# Minibinder variants against the methyltransferase UbiE

Target sequence: MKNIHQYKNTSLVNKVFDGAFKKYDMMNDIMSLGTHRIWKQQFVDTVILENNNTIVDMASGTGDISRLLIQKNKSKEIIRIEPNFNMLNQNIDEFKSYKNIKHLCSYAETVPLKNNSIDAYLISFGLRNISKLDIALKEAFRILKKGGGFYCLEFYKVNKPILREIYNFYAKSIPALGKVFNQDSKPYEYLTKSIEDFYSQKEISKKLRDVGFRNTSTRDIFGGIASIHYSWKLND

Starting binder sequence: HLSPSQKKAIATIEAFSVIHAVLSEREEAGAPDDDVEFVSALIEKGERRLAALQAAGDPDDDFQIAALKKFLAFLRRLRARLRQ

Predicted complex (target, then binder):
């Protein structure tokens, strides 16, 4: 049914006109041109296709990934982890009817879970904000069971120079769009700076391998504006 | 009617839609990594969208038309630079 570009023209324009955006969703909508929800669905579908029973939703925010996991398979054990207590609690009542979910207020660098205790570690639009990334990746490796998988969806600096120049032409507009909806351009300025300062896809793949993950693969979305990483803690 | 801020946002979204359409089409087709061809595809897609908006004649589209013209002017300058 959906041509992704026809969907963007109709849905995102309606959201702008209606003024119905939440702050975090709007930041992702602007950067992804409204397709981040589709990317999150593809991301979750990959995780569900593997034999994963206990899943961490790291840097869970308001719970988009956990919500999708529940919608698609109600038998999974989910551990939402978010360092911002207020953000963790914002939608906690939404999850009350699902028995197999836990909510932990913790940083990715210091996870209160046992070694080899989870099947899948998911992080969506959170990796670029981690202060001590190498420590957080070691924690992800520590808590994963042998055979478990690391799955990351993240924004990246566009590495194709001409595409980057085209996006830079419009990057000046991203803070202004934040001002239209949220009366503050600073969160959008932070978003664009954090992407510019972040590691490349290859550098993240190398960091995953250096920690001990194997069979690391990367899928670029829209010329590398976003990418999904998959990597495994092998049995040996 | 739409506020000036809403018109600017819509014009920005329209320009991004051209970029996404071309990226999707070229990725599906396995198109070679050629900068001049990529920018030319953006210009062609944008010109077709501009023509469609102009043919519809809806005064509510005037801001989108102006924004798309600015985007096309930028793309033409970029292509000219790449051909040097």
């Amino acid at each position: 049914m959906k041509n992704i570009h026809q969907y963007k023209n109709t849905s995102l324009v309606n959201k702008v006109f209606d003024g119905a955006f939440k702050k975090y969703d709007m930041m992702n909508d602007i950067m992804s041109l409204g397709t981040h929800r589709i990317w999150k669905q593809q991301f979750v579908d990959t995780v569900i296709l593997e034999n994963n029973n206990t899943i961490v939703d790291m840097a869970s925010g308001t719970g988009d990934i956990s919500r999708l996991l529940i919608q698609k398979n109600k038998s999974k054990e989910i551990i939402r982890i978010e360092p911002n207590f207020n953000m963790l609690n914002q939608n906690i009542d939404e999850f009350k009817s699902y028995k197999n979910i836990k909510h932990l207020c913790s940083y990715a660098e210091t996870v209160p879970l046992k070694n080899n205790s989870i099947d899948a570690y998911l992080i969506s639009f959170g990796l670029r904000n981690i202060s001590k990334l190498d420590i957080a990746l070691k924690e992800a490796f520590r808590i994963l069971k042998k055979g478990g998988g690391f799955y990351c969806l993240e924004f990246y600096k566009v590495n194709k120079p001409i595409l980057r120049e085209i996006y830079n032409f419009y990057a000046k507009s991203i803070p202004a769009l934040g001002k239209v909806f949220n009366q503050d351009s600073k969160p959008y300025e932070y978003l664009t700076k954090s992407i510019e300062d972040f590691y490349s896809q290859k550098e993240i793949s190398k960091k995953l391998r250096d920690v001990g993950f194997r069979n690391t693969s990367t899928r670029d979305i829209f010329g590398g504006i976003a990418s999904i990483h998959y990597s495994w803690k092998l049995n040996d | 009617h739409l506020s000036p801020s809403q018109k600017k946002a819509i014009a920005t979204i329209e320009a991004f839609s051209v970029i996404h359409a071309v990226l999707s089409e070229r990725e599906e087709a396995g198109a070679p990594d050629d900068d001049v061809e990529f920018v030319s595809a953006l210009i062609e897609k944008g010109e077709r969208r501009l023509a469609a908006l102009q043919a519809a004649g809806d005064p509510d589209d005037d801001f989108q038309i102006a924004a798309l013209k600015k985007f096309l002017a930028f793309l033409r300058r970029l292509r000219a630079r790449l051909r040097q």

The target was the ubiquinone/menaquinone biosynthesis C-methyltransferase UbiE from Candidatus Pelagibacteraceae. The 84-residue binder laid three helices against a largely hydrophobic site, including the target's helical Ile162, Leu163, Ile166, Tyr167, Phe169 and Tyr170 and its loop residues Leu33 and Phe222. Target Lys160 and Glu165 supplied salt bridges.

All structures, and each mutation's effect on binding, were computed rather than measured. Each variant was built from and compared with the reference, the best design so far. Mutations always name binder residues.

## 1. Gln6Leu/Ile13Tyr

Neither helix 1 residue had a steady target contact. Computationally, the variant bound comparably to the reference and was not kept. The pose shifted and Tyr13 reached target Leu33 without evident benefit, while Leu6 remained unengaged.

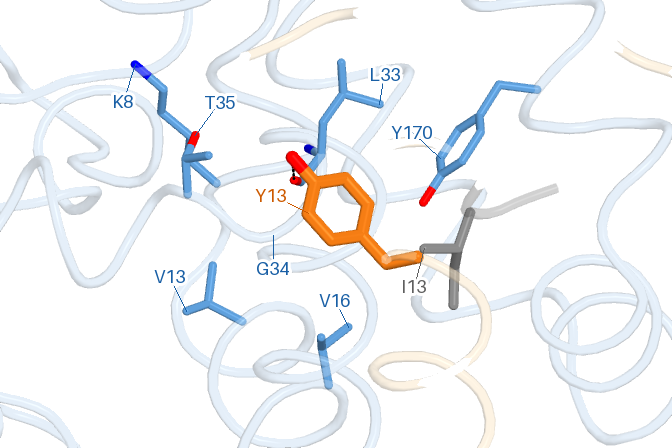
Ile13Tyr, with the old side chain gray, the new one orange, and target residues including Leu33 and Tyr170 blue. Dashes in these pictures mark polar contacts in a single prediction; the description keeps to bonds found in a majority of the models.

## 2. Glu27Arg/Phe74Leu

Glu27 in helix 1 grazed target Asp220 and Phe222, and Phe74 in helix 3 lay against target Ile166 and Phe169. With these mutations, the modelled binder appeared to bind less tightly and was dropped. No reliable pose emerged. Losing aromatic packing may have mattered, but the charge reversal could also have contributed.

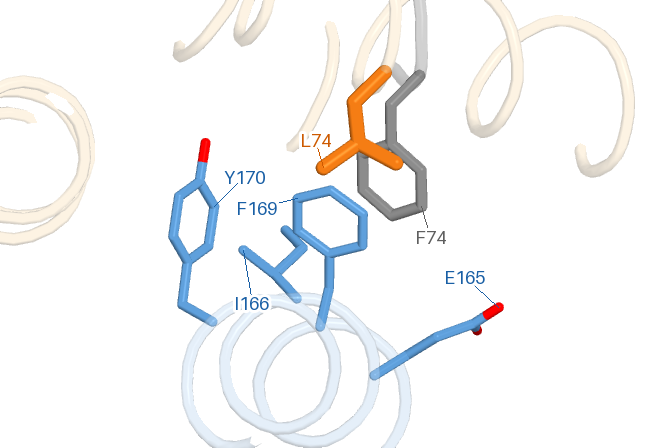
Phe74Leu beside target Glu165, Ile166, Phe169 and Tyr170.

## 3. Ser5Pro/Ala21Glu

In helix 1, Ser5 touched target Val180, while Ala21 had no steady partner. Contact with the target was predicted to strengthen, and this became the reference. Pro5 retained target Val180, Glu21 hydrogen-bonded to target His5, and binder Gln6 and Ile10 reached target Val16. Either proline's rigidity near the helix start or the new hydrogen bond might explain the gain.

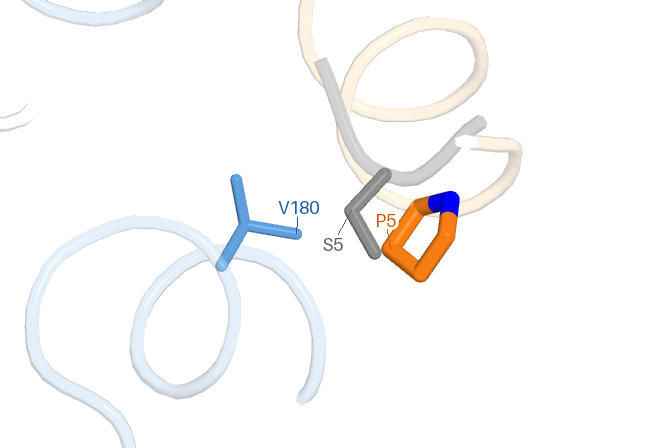
Ser5Pro beside target Val180.

## 4. Ala9Gly/Phe16Ile/Phe74Val

In helix 1, Ala9 met target Leu177 and Phe16 met target Leu33 and Tyr170. Phe74 covered target Glu165, Ile166 and Phe169. Incorporating the mutations was predicted to reduce affinity sharply, and they were discarded. The binder could not be placed confidently. Removing both rings probably hollowed out the interface, and glycine may have loosened the helix.

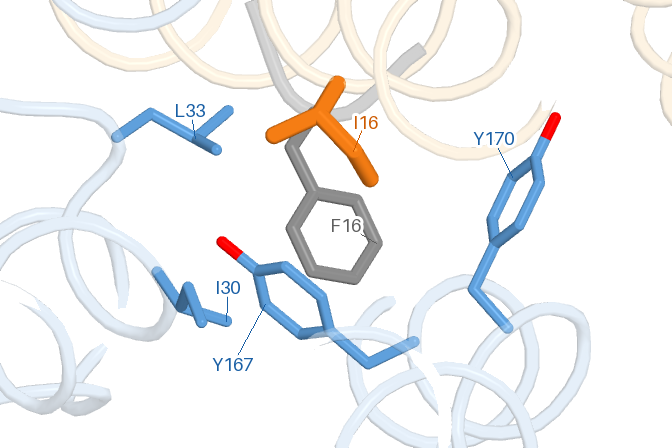
Phe16Ile, laid onto the earlier pose, with target Ile30, Leu33, Tyr167 and Tyr170.

## 5. Leu23Asp/Leu78Phe

Leu23 in helix 1 contacted target Leu163 and Phe222, and Leu78 in helix 3 contacted target Ile162 and Ile166. With both mutations in place, computed binding fell steeply, so the reference stood. The pose was unresolved. Burying a carboxylate among hydrophobic groups, crowding in a ring, or both could account for this.

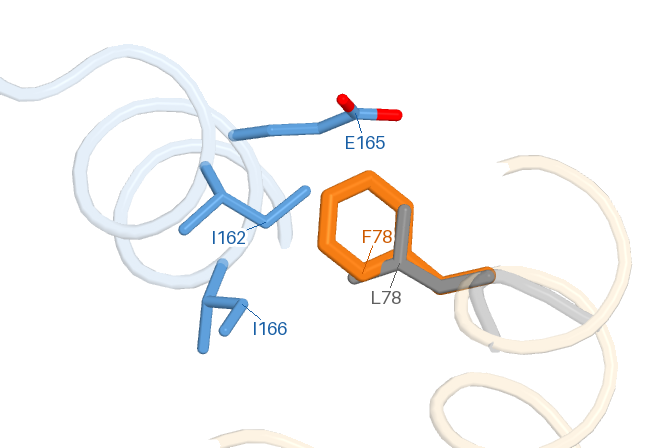
Leu78Phe, laid onto the earlier pose, with target Ile162, Glu165 and Ile166.

## 6. Ser24Glu

Ser24 in helix 1 only brushed target Phe222. Computationally, the variant bound much like the reference and was set aside. Glu24 rested against Phe222 and formed a salt bridge with target Lys8, while binder His20 gained target Tyr167. The cost of desolvating the charges may have offset their attraction.

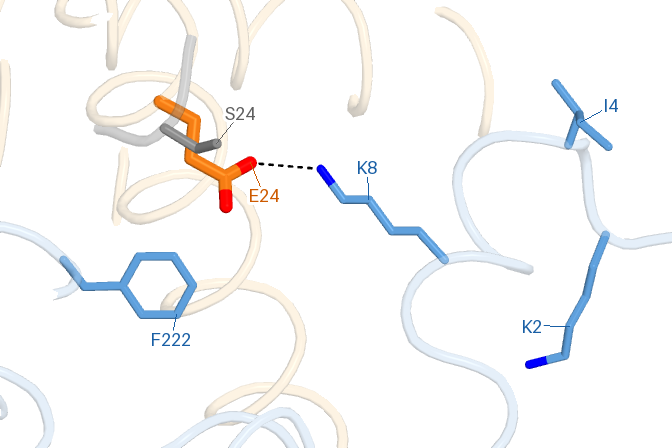
Ser24Glu with target Lys2, Ile4, Lys8 and Phe222.

## 7. Ser24Gln

The same serine, at the fringe of target Phe222, became a neutral amide. The modelled binder appeared to bind just as tightly, and the reference stayed. Gln24 found no lasting partner, and binder Gln6 lost target Val16, suggesting that neither contact carried much weight.

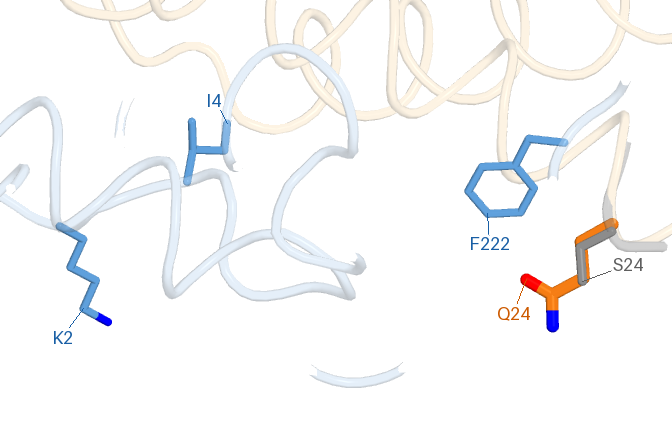
Ser24Gln with target Lys2, Ile4 and Phe222.

## 8. Ile10Val

Ile10 in helix 1 sat against target Val13 and Val16. Binding was predicted to persist unchanged, and isoleucine was retained. The shorter Val10 merely skimmed target Ile4 and Val13, so this packing seemed dispensable.

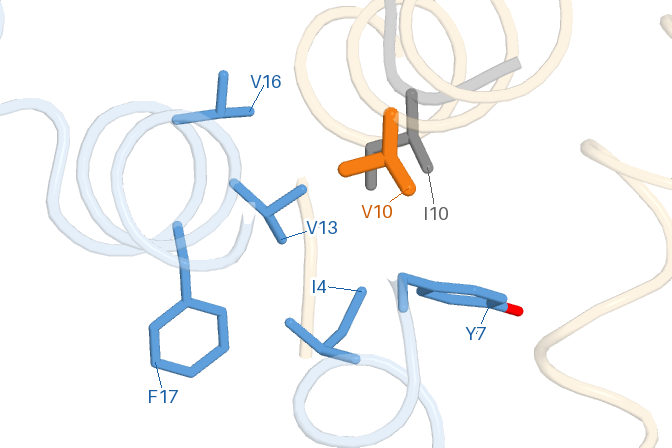
Ile10Val near target Ile4, Val13 and Val16.

## 9. His20Ala/Ser24Gln

His20 in helix 1 contacted target Leu33 and Phe222, the latter also grazed by Ser24. Incorporating the pair was not expected to alter affinity, and it was not kept. Ala20 held target Leu33, Gln24 met target Ile4, and binder Phe38 gained target Ile162. These contacts may have compensated for the missing imidazole.

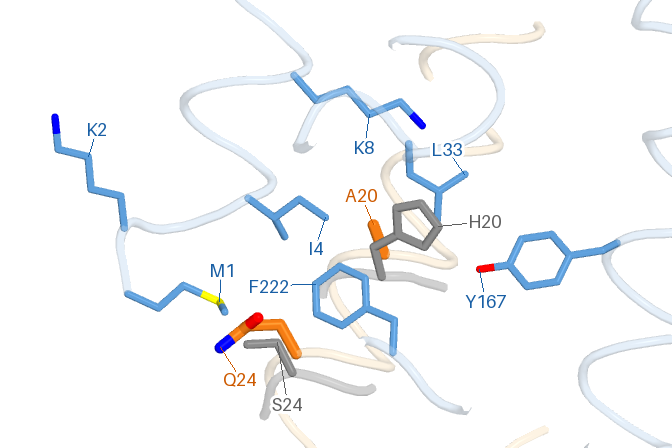
His20Ala/Ser24Gln near target Ile4, Leu33, Tyr167 and Phe222.

## 10. Lys8Asn/Ser24Glu/Lys70Ala

Lys8 in helix 1 had no steady contact, Ser24 brushed target Phe222, and Lys70 in helix 3 brushed target Phe169. With these mutations in place, predicted binding rose, giving a new reference. Asn8 grazed target Ala176, Ala70 still grazed Phe169, and Glu24 had no stable partner. These contacts did not explain the gain.

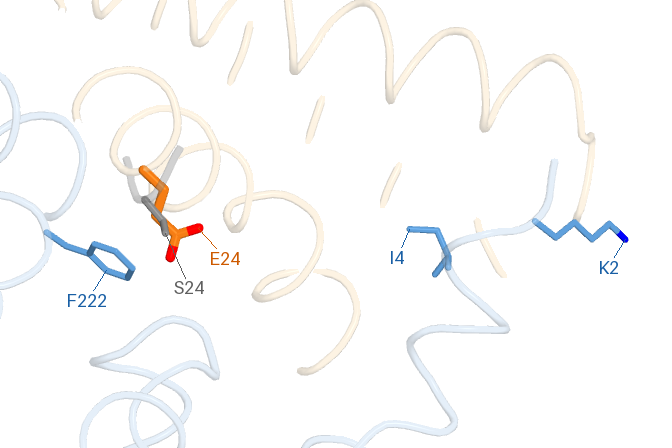
Ser24Glu with target Lys2, Ile4 and Phe222.

## 11. Ile10Phe/Phe16Trp

In this reference, Ile10 touched target Val13, and Phe16 lay against target Phe169, Tyr170 and Ser173. Computationally, the variant compared unfavorably and was dropped. Phe10 disengaged, and Trp16 met target Leu33, Phe222 and Ile225 in a shifted pose. Binder Pro5 lost target Val180, and binder Phe38 lost target Ile166. The added bulk may have displaced the binder.

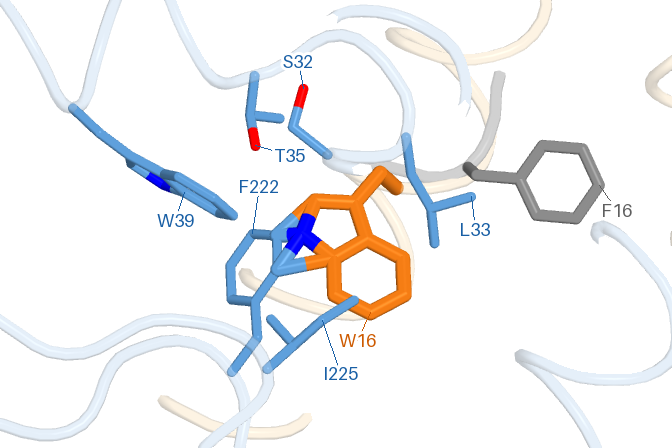
Phe16Trp, with the old binder laid onto the new pose, near target Leu33, Phe222 and Ile225.

## 12. His1Phe/Pro5Val/Leu78Ile

Terminal His1 had no steady partner, Pro5 touched target Lys179 and Val180, and Leu78 touched target Ile162 and Ile166. The modelled variant appeared to bind less tightly and was discarded. The pose moved: Phe1 stayed free, Val5 only grazed target Gln183, and Ile78 traded its hydrophobic partners for target Glu165. Beta-branched residues may fit these helical positions poorly, though neither was tested alone.

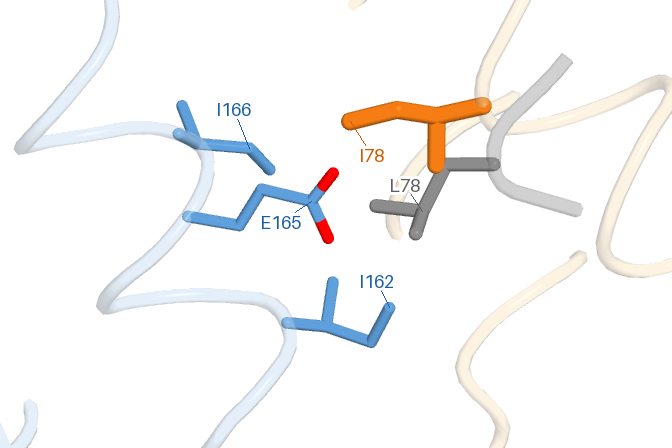
Leu78Ile with target Ile162, Glu165 and Ile166.

## 13. Ala9Leu

Ala9 rested on target Leu177. Binding was predicted to hold steady, and alanine was retained. Leu9 reached target Phe21, Met26 and Ile30 instead, apparently exchanging one hydrophobic patch for another of similar value.

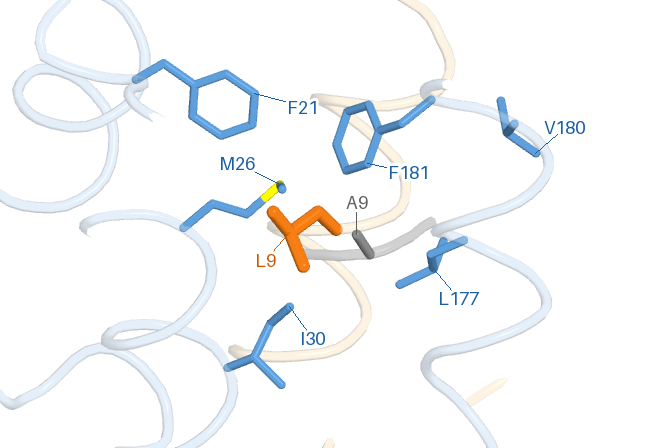
Ala9Leu near target Phe21, Met26, Ile30 and Leu177.

## 14. Ile13Trp/His20Tyr/Leu75His

Ile13 contacted target Leu12, Ile30 and Leu33. His20 touched target Ser32, Leu33 and Phe222 and hydrogen-bonded to target Tyr167, while Leu75 in helix 3 met target Ile166. Incorporating the mutations was predicted to reduce affinity, so the reference stood.

In a shifted pose, Trp13 reached target Tyr7, Tyr20 hydrogen-bonded to the backbone of target Met31, and His75 kept target Ile166. However, binder Phe38 and Phe71 lost target Ile166 and Phe169, respectively. Larger rings, or a polar group in hydrophobic surroundings, may have disturbed that packing.

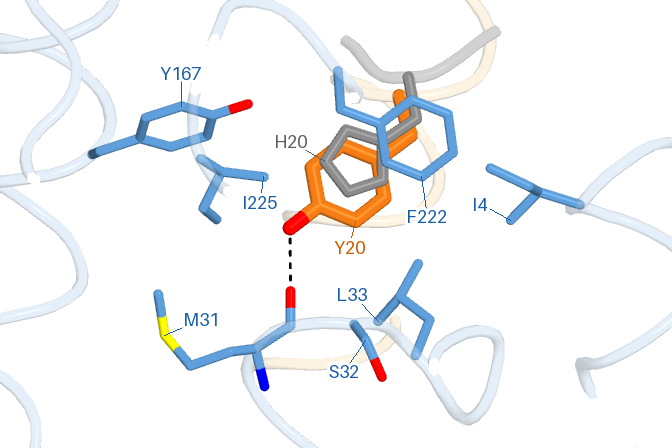
His20Tyr near target Met31, Ser32, Leu33, Tyr167 and Phe222.

## 15. Phe16Met

Phe16 lay against target Phe169, Tyr170 and Ser173. With methionine in place, computed binding fell, and phenylalanine was retained. Met16 touched target Leu33, Tyr167 and Tyr170. A flexible thioether probably matched this aromatic surface less well than a flat, rigid ring.

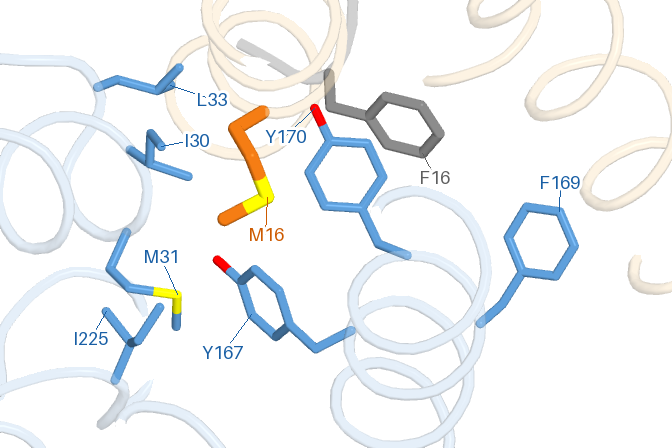
Phe16Met near target Leu33, Tyr167, Phe169 and Tyr170.

## 16. Asn8Lys

Asn8, which grazed target Ala176, reverted to lysine. Computationally, the variant compared favorably and became the reference. The pose shifted and Lys8 leaned on target Pro175. Binder Gln6 gained target Met26 and a hydrogen bond to the backbone of target Val180, and binder Thr12 gained target Tyr170. Lysine's long aliphatic stem may have helped seat helix 1, outweighing the lost salt bridge between binder Asp35 and target Lys160.

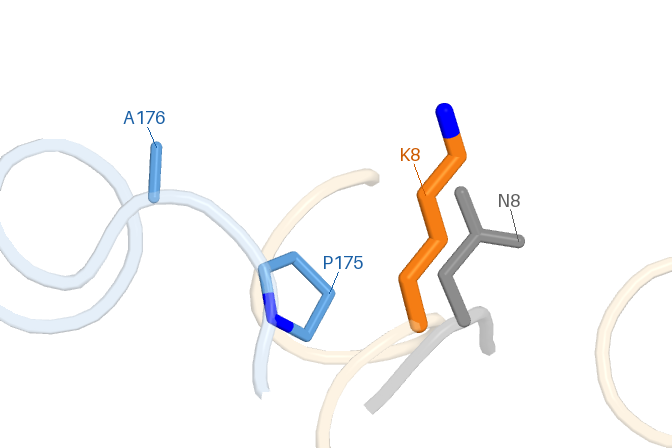
Asn8Lys with target Pro175 and Ala176.

## 17. Ile13Val/Ile19Val/Glu24Tyr

Along helix 1, Ile13 contacted target Asp29, Ile30 and Leu33; Ile19 contacted target Leu33, Ile166 and Tyr167; and Glu24 skimmed target Phe222. The modelled variant appeared to bind less tightly and was dropped. Val13 exchanged target Asp29 for Leu12, Val19 kept only Tyr167, and Tyr24 remained marginal. Binder His20 lost its hydrogen bond and packing with target Tyr167. Thinner packing plausibly cost more than the restored salt bridge to target Lys160 returned.

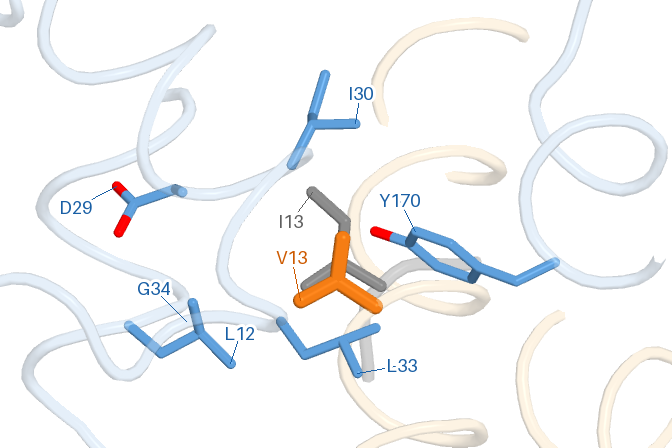
Ile13Val near target Leu12, Asp29, Ile30 and Leu33.

## Overall ranking and target preferences

Variant 16 ranked best overall: HLSPPQKKAIATIEAFSVIHEVLEEREEAGAPDDDVEFVSALIEKGERRLAALQAAGDPDDDFQIAALKAFLAFLRRLRARLRQ

It carried Ser5Pro/Ala21Glu/Ser24Glu/Lys70Ala, had a confidently modelled interface, and was predicted to bind far better than the start.

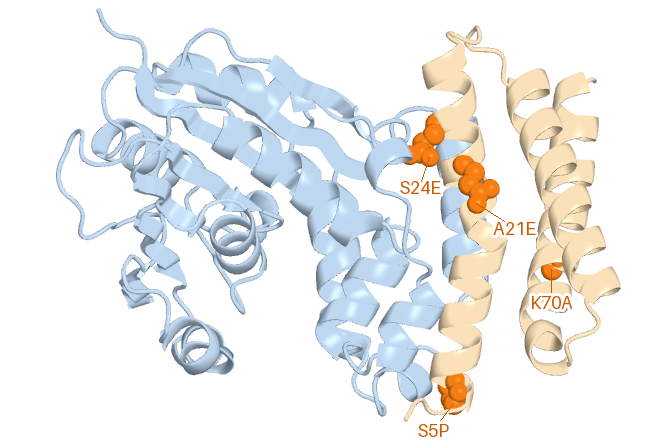
The final complex, with the target pale blue, the binder pale orange, and side chains differing from the start as orange spheres.

The predictions favored a closely fitted hydrophobic face. Binder Phe16, Phe71 and Phe74 covered the helical surface around target Phe169. Binder Ile19, Leu23, Phe38, Leu75, Leu78 and Leu82 covered target Ile162, Leu163 and Ile166, while binder Ile13 met target Ile30 and Leu33. Phenylalanine's advantage over methionine at position 16 was tested directly, whereas the other preferences on this face rested on combined mutations or contacts alone.

Around that face, the predictions favored binder Lys8 over asparagine, and Pro5 together with Glu21. Binder Asp33 and Arg81 paired with target Lys160 and Glu165, though neither was varied. Binder His20 hydrogen-bonded to target Ser32 and Tyr167 in the best design, but an earlier reference tolerated alanine there. Positions 9, 10 and 24 accepted the single substitutions tried.

The predictions argued against shrinking the central hydrophobic residues, putting charged or polar groups among them, or crowding them with larger rings, even when new contacts appeared.